Side-chain swaps in a nanobody designed against the enamine deaminase RidA

The target, RidA, had this sequence: MKKKVHPLYYGGKKQKFARSVVSGGFIFLSGSSGRTIETGEVSSNDVTEQTKVALDKVTLALAEAGSNLEHIVKMTIYLRNMKDYQAMRDAEFQYYQNHCPSLAEDPPASTVVQVVSLSKPSMLVEFDAIAILPDD

The starting nanobody had this one: QVQLVESGGALVQPGGSLRLSCAASGFTSPINAASWYRQAPGKEREWVAAILLDSGMSSYEDSVKGRFTISRDDARNTVYLQMNSLKPEDTAVYYCARLARRDKHAVTYWGQGTQVTVSS

Structure prediction before any mutation:
Amino acid sequence: MKKKVHPLYYGGKKQKFARSVVSGGFIFLSGSSGRTIETGEVSSNDVTEQTKVALDKVTLALAEAGSNLEHIVKMTIYLRNMKDYQAMRDAEFQYYQNHCPSLAEDPPASTVVQVVSLSKPSMLVEFDAIAILPDD
Amino acid sequence: QVQLVESGGALVQPGGSLRLSCAASGFTSPINAASWYRQAPGKEREWVAAILLDSGMSSYEDSVKGRFTISRDDARNTVYLQMNSLKPEDTAVYYCARLARRDKHAVTYWGQGTQVTVSS
């Protein structure tokens, strides 16, 4: 079975890693942060807003790969500061409620860790998702 | 009853432009996504572009990036695909799709498709 690679662009510039890789019925997304697709910059210092941007990016990347939010099976979430845990979880839940209520009711497996740094100092959170590719 | 009706497909010459429309009726969901897909003869259906109807964030398949633009008109419950600099390889039936909520589950609705042919 061949792998299928979806490239990543920020500000029109191709990145040295993929947006996603599809293989074996699974979709492996690169981490999604509060960096906007248009500029590659983080536009908010609020973890709630960065969570919304990150999950918008997850949603679009899954659509590109032939899936949707309902099919997420695992989230690994990196926080700069664990004090933001509850605000992040509230934003994540609200996002699922608004966009895919079945995922809010039957959520993915999840790991959250605090990290020393993310790739940009302004990033407060990053979501790493694995989803399944649905059968037709 | 929810329906999606595509229109705007035509025969055009290479380098030409078309605007596809996808009118939805019966949709009442305040938050959903809309997508365009295409299927060329003998090939699998492929994703072309998507837009999130609440935030307006959009994304595109690589081969159409910079040439195609997905947009929406909330007042008319319509999503558009503006296709510029068309190439013969863009020849396909174009389908719109909407991911909508029914109860707590995601349900995908498909239009019947509109033919786009790019040839000299």

Residues are numbered sequentially along each chain, without an antibody scheme. The site was mostly helical. The binder's CDR2 loop lay against target Asp56, Lys57, Thr59 and Leu60, with Ile37 alongside, while CDR3 reached target Glu70, Pro101, Ser102 and Glu105. All structures and binding changes here were computed, not measured. Each candidate was compared with its template, the best design up to that point.

The first candidate put arginine in place of binder Leu52 and leucine in place of Lys104. Leu52 had rested on target Asp56, Thr59 and Leu60, while Lys104 had hydrogen-bonded to target Ser102 and formed a salt bridge with Glu105. The predicted effect on binding was strongly negative. No reliable pose emerged, so the cost could not be traced to either swap.

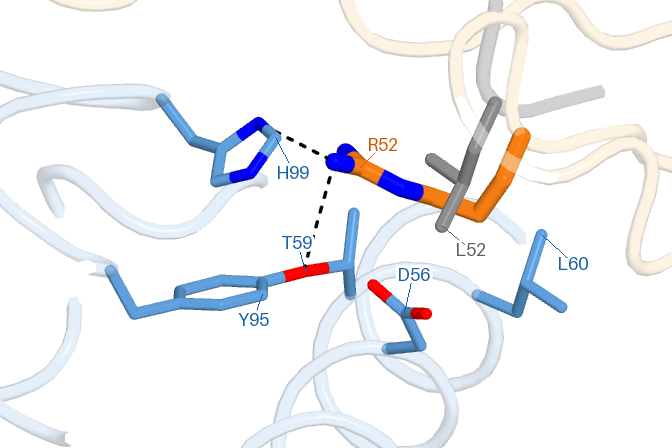
Arginine in place of Leu52 near target Asp56, Thr59 and Leu60, with the old side chain gray, the new one orange and target residues blue. In every panel, a dashed line is a polar contact in that particular model; the text follows the consensus of the predictions, so the two can differ.

Next came glycine in place of Ala34, which had no steady target contact, and glutamate in place of Asp54, which hydrogen-bonded to target His99 but sat near Asp56. What the pair did was boost predicted binding, making this the template. Gly34 made no lasting contact, and Glu54 kept the hydrogen bond without crowding the target's like charge. Reduced repulsion may have helped, although neither swap was tested alone.

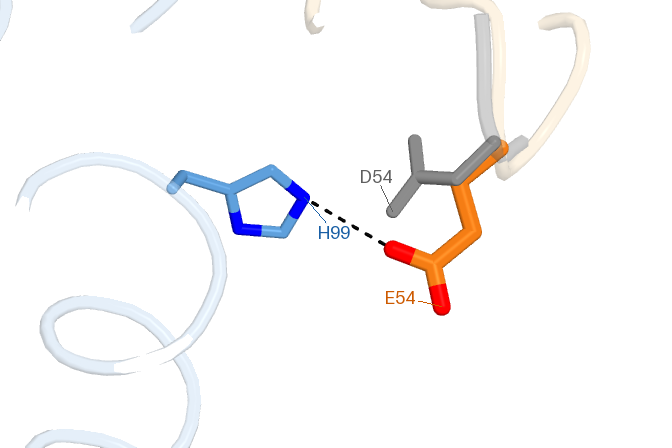
Glutamate in place of Asp54, beside target His99.

Arginine was evaluated in place of Ala106, which touched target Asn68 and hydrogen-bonded through its backbone to Glu70. The computed call was unfavorable. Arginine reached target His99 and Cys100 instead, which apparently did not repay the lost backbone bond.

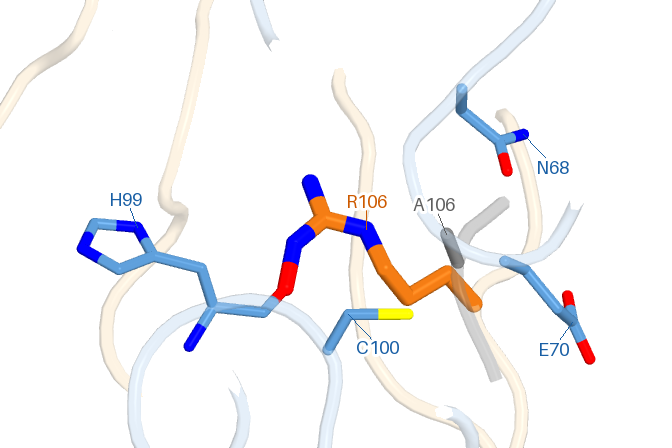
Arginine in place of Ala106, with target Asn68, Glu70, His99 and Cys100.

Threonine went in place of Met57, which spanned target Ile37, Val53, Asp56, Lys57 and Leu60. The modelled effect on binding was negative. Threonine retained only Leu60, probably being too short to cover the patch.

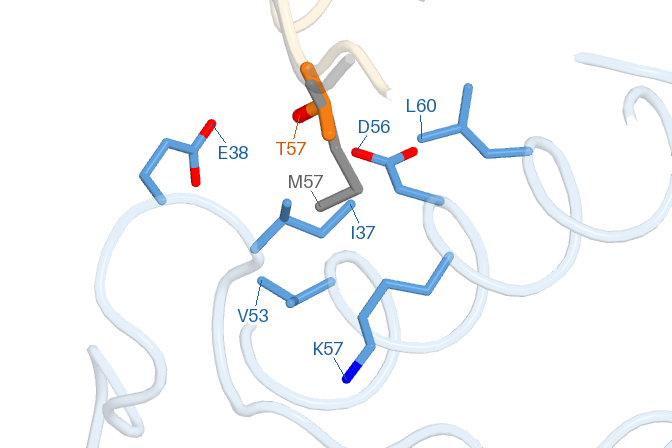
Threonine in place of Met57, with target Ile37, Val53, Asp56, Lys57 and Leu60.

Another candidate had aspartate in place of Asn32, which leaned on target His99 and bonded to its backbone, and lysine in place of Arg102, which had no regular partner. Together they raised predicted binding and entered the template. Asp32 touched and hydrogen-bonded to His99, Lys102 stayed free, and binder Arg101 gained a bond to the backbone of target Asn98. This rearranged bonding may explain the gain, but neither swap could be credited separately.

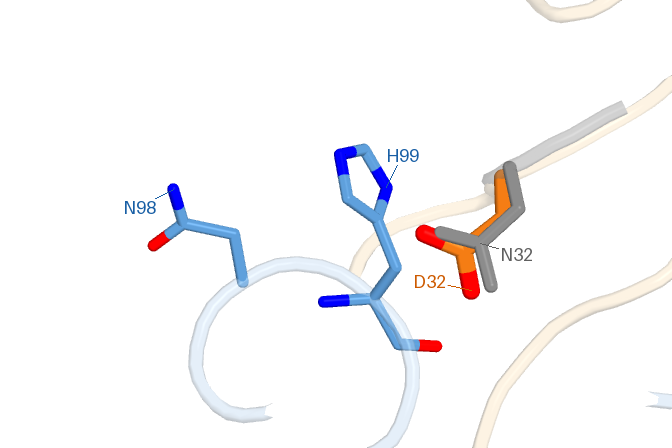
Aspartate in place of Asn32, beside target Asn98 and His99.

Tyrosine was tried in place of Ala106, whose backbone bonded to target Glu70. The prediction was unfavorable. Tyrosine lay against target Asn68, Leu69, His99 and Cys100 and bonded to the His99 backbone, but the Glu70 bond disappeared. As with arginine, accommodating a large side chain seemed to displace the binder's backbone.

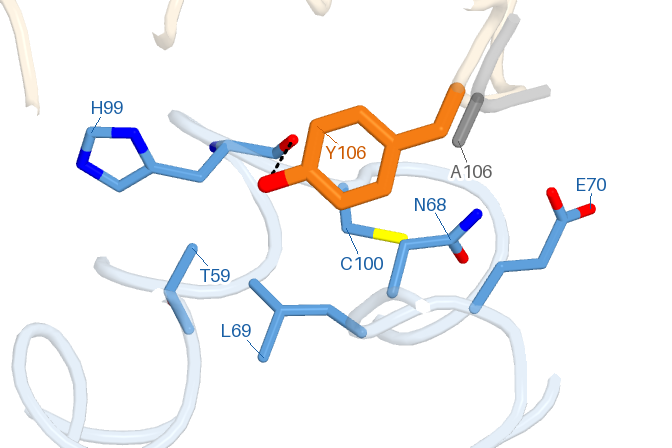
Tyrosine in place of Ala106, among target Asn68, Leu69, Glu70, His99 and Cys100.

Isoleucine then stood in place of Met57, which lay across target Ile37, Asp56, Lys57 and Leu60. The expected effect on binding was strongly negative. Only the Asp56 and Leu60 contacts survived. Hydrophobicity alone seemed insufficient: isoleucine, like threonine, branches near the backbone and lacks methionine's reach. The contacts did not explain why its penalty was larger than threonine's.

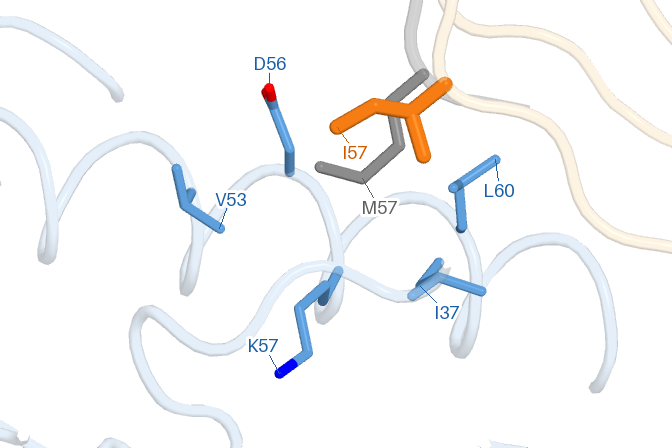
Isoleucine in place of Met57, with target Ile37, Asp56, Lys57 and Leu60.

The next swap put threonine in place of Asp32, a hydrogen-bonding partner of target His99. Basically, it left predicted binding as it was, and the template stayed. Threonine made the same contacts, suggesting that a negative charge was unnecessary. Binder Glu54 lost its hold on His99 at no evident net cost.

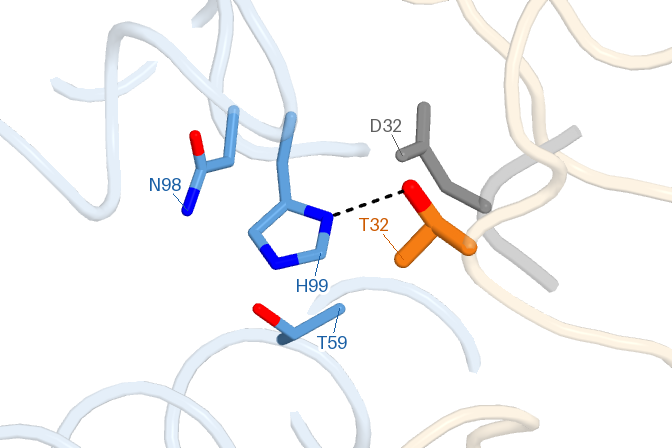
Threonine in place of Asp32, near target Thr59, Asn98 and His99.

Asparagine in place of Asp32, beside target His99, was evaluated with tyrosine in place of Met57, which covered the target patch between Ile37 and Leu60. The computed call was strongly unfavorable. Asn32 bonded to the His99 backbone, while Tyr57 picked up target Glu38 and Val53 but left Lys57 and Leu60. A rigid ring may have fitted poorly, though the two effects were not separated.

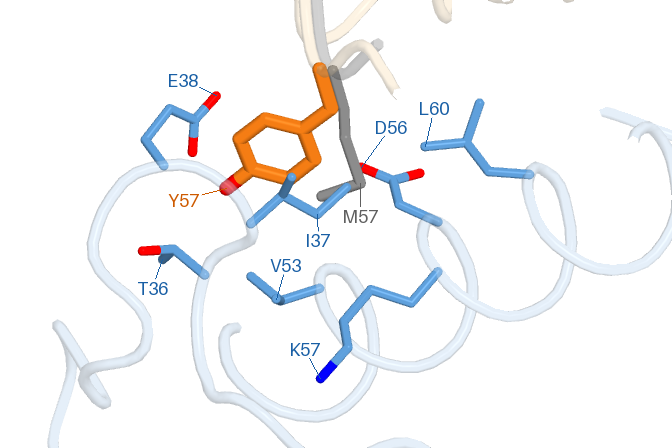
Tyrosine in place of Met57, with target Ile37, Glu38, Val53, Lys57 and Leu60.

Tyrosine in place of Met57, on that same patch, was also paired with histidine in place of Glu54, which bonded to target His99. The predicted effect on binding was strongly negative. His54 moved its hydrogen bond to target Asp56, and Tyr57 bonded to the backbone of target Ile37 but lost Asp56. Tyrosine's presence in both pairs made it a suspect without isolating it.

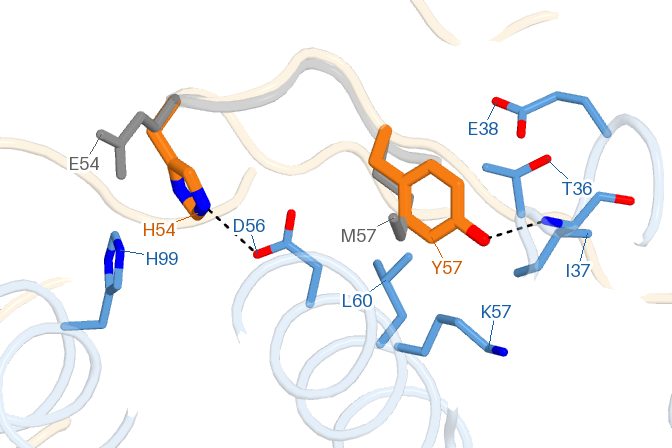
Tyrosine in place of Met57 and histidine in place of Glu54, with target Ile37, Asp56 and His99.

Tryptophan went in place of Met57, and methionine in place of Ser58, which only grazed target Ile37 and Leu60 on the patch its neighbour covered. What these swaps did was sharply reduce modelled binding. Trp57 added target Thr36 and Val53 but lost Leu60, Met58 found no steady partner, and binder Ser55 lost its bond to target Asp56. The bulky ring may have disturbed the seating of CDR2, though Met58 could have contributed.

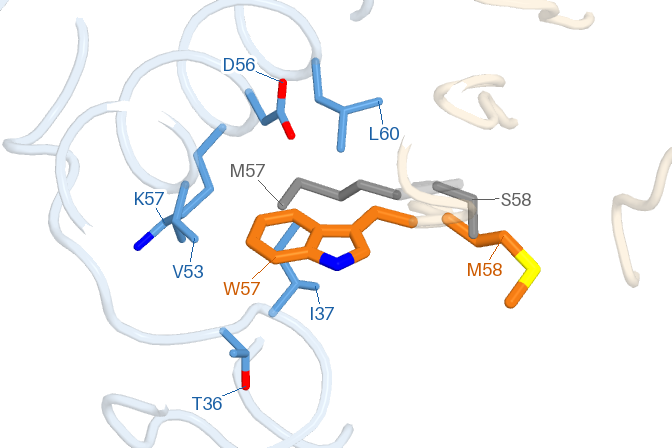
Tryptophan in place of Met57 and methionine in place of Ser58, with target Thr36, Ile37, Asp56 and Leu60.

Leucine was evaluated in place of Ala106, whose backbone bonded to target Glu70. The computed call was favorable, and this became the template. Leucine kept that bond while settling against target Asn68 and Cys100. It seemed large enough to add packing without the backbone penalty seen with arginine and tyrosine.

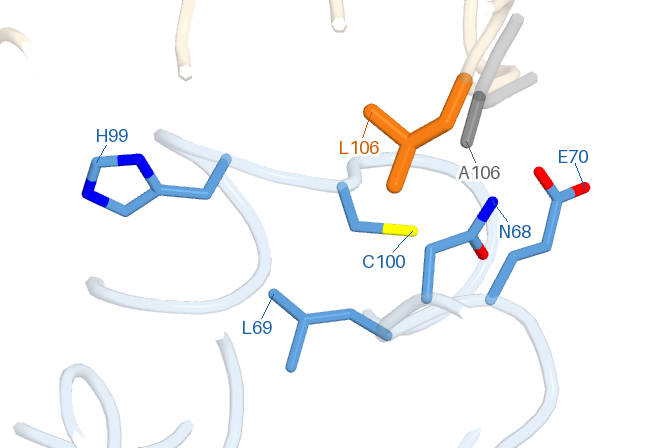
Leucine in place of Ala106, with target Asn68, Glu70 and Cys100.

Glycine followed in place of Leu106, which engaged target Asn68, Glu70 and Cys100. The expected effect on binding was strongly negative. Glycine merely brushed Glu70, losing both packing and hydrogen bond. Removing the side chain probably left a gap and loosened the loop.

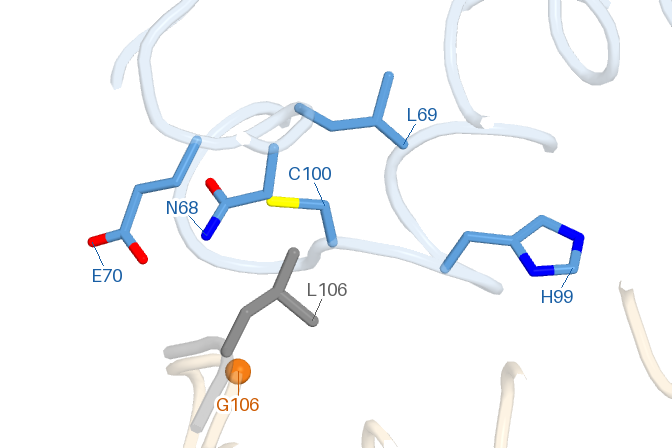
Glycine in place of Leu106, with target Asn68, Glu70 and Cys100.

Another candidate carried valine in place of Ala50 and leucine in place of Ser58. Both old residues had skimmed target Leu60, and the serine also Ile37. The pair reduced predicted binding. Val50 pressed against target Leu60 and Ala63, while Leu58 hardly reached Leu60. These contacts offered no clear explanation for the loss.

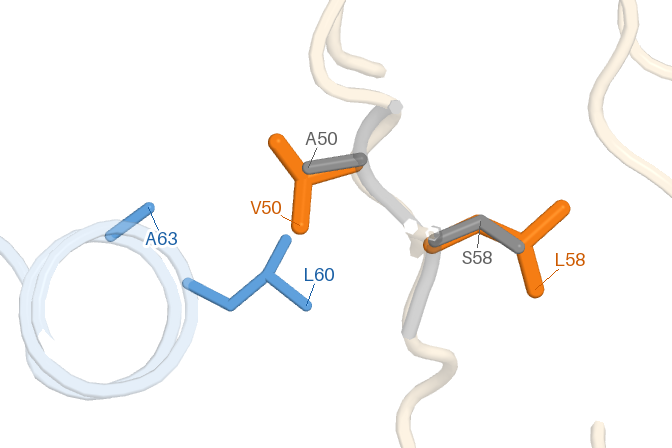
Valine in place of Ala50 and leucine in place of Ser58, near target Leu60 and Ala63.

Serine was evaluated in place of Asp32, which touched and hydrogen-bonded to target His99. The computed call was neutral, and the template kept aspartate. Serine made only faint contact with His99, suggesting that a firm bond from this position was dispensable.

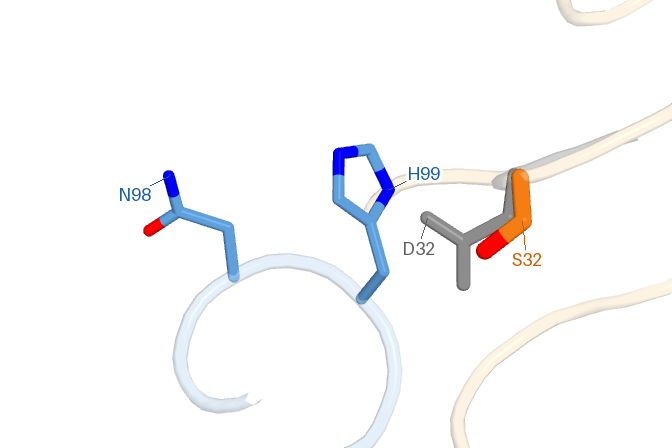
Serine in place of Asp32, near target Asn98 and His99.

Alanine went in place of Ser59, which rested on target Leu60. The predicted effect on binding was neutral, so the template kept serine. Alanine held the same contact, suggesting that the hydroxyl contributed little.

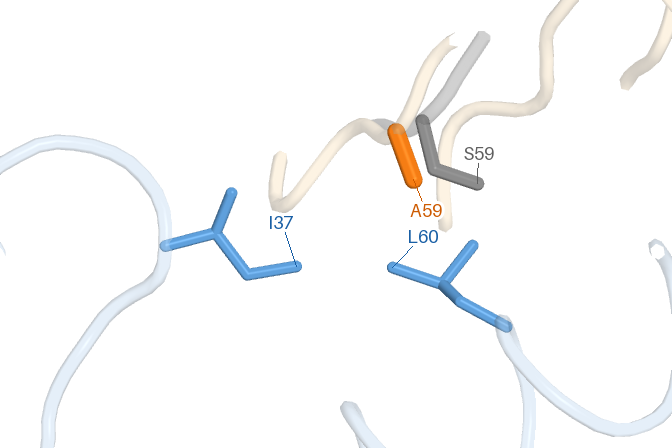
Alanine in place of Ser59, near target Ile37 and Leu60.

The best design overall was the candidate that introduced Leu106, which also carried Asp32, Gly34, Glu54 and Lys102 forward. It was predicted to bind far better than the starting nanobody, through a confidently modelled interface.

Its sequence was: QVQLVESGGALVQPGGSLRLSCAASGFTSPIDAGSWYRQAPGKEREWVAAILLESGMSSYEDSVKGRFTISRDDARNTVYLQMNSLKPEDTAVYYCARLARKDKHLVTYWGQGTQVTVSS

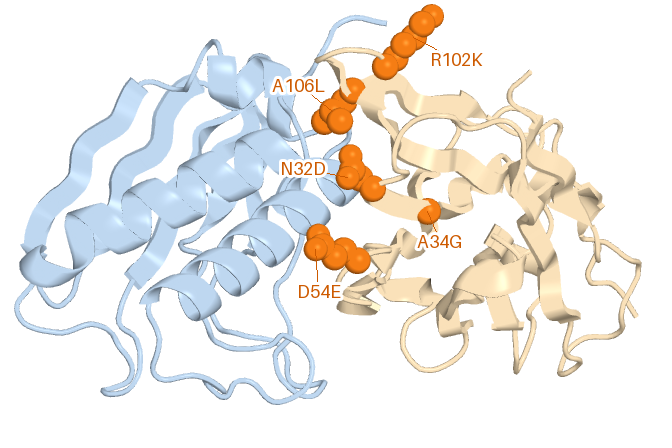
The whole final complex, with the target pale blue, the binder pale orange and the side chains that differ from the start as orange spheres.

Against this target, the predictions favored a long, flexible, nonpolar side chain at binder position 57, where methionine covered target Ile37, Asp56, Lys57 and Leu60. Shorter branched residues fared worse there, as did every candidate with an aromatic ring at that position, although each ring came with a second swap. At binder position 106 they favored a medium-sized nonpolar residue, leucine, which met target Asn68 and Cys100 while preserving the backbone bond to Glu70. Glycine, arginine and tyrosine all lost that bond and were the residues to avoid.

Binder Leu52, on the target helix, and Lys104, paired with target Glu105, looked worth keeping, though they were only replaced together. Near target His99, the favored designs had glutamate at binder position 54 and a small polar residue at 32, where aspartate, threonine and serine served about equally. Around target Leu60, serine or alanine sufficed at binder position 59, while enlarging positions 50 and 58 together lowered predicted binding.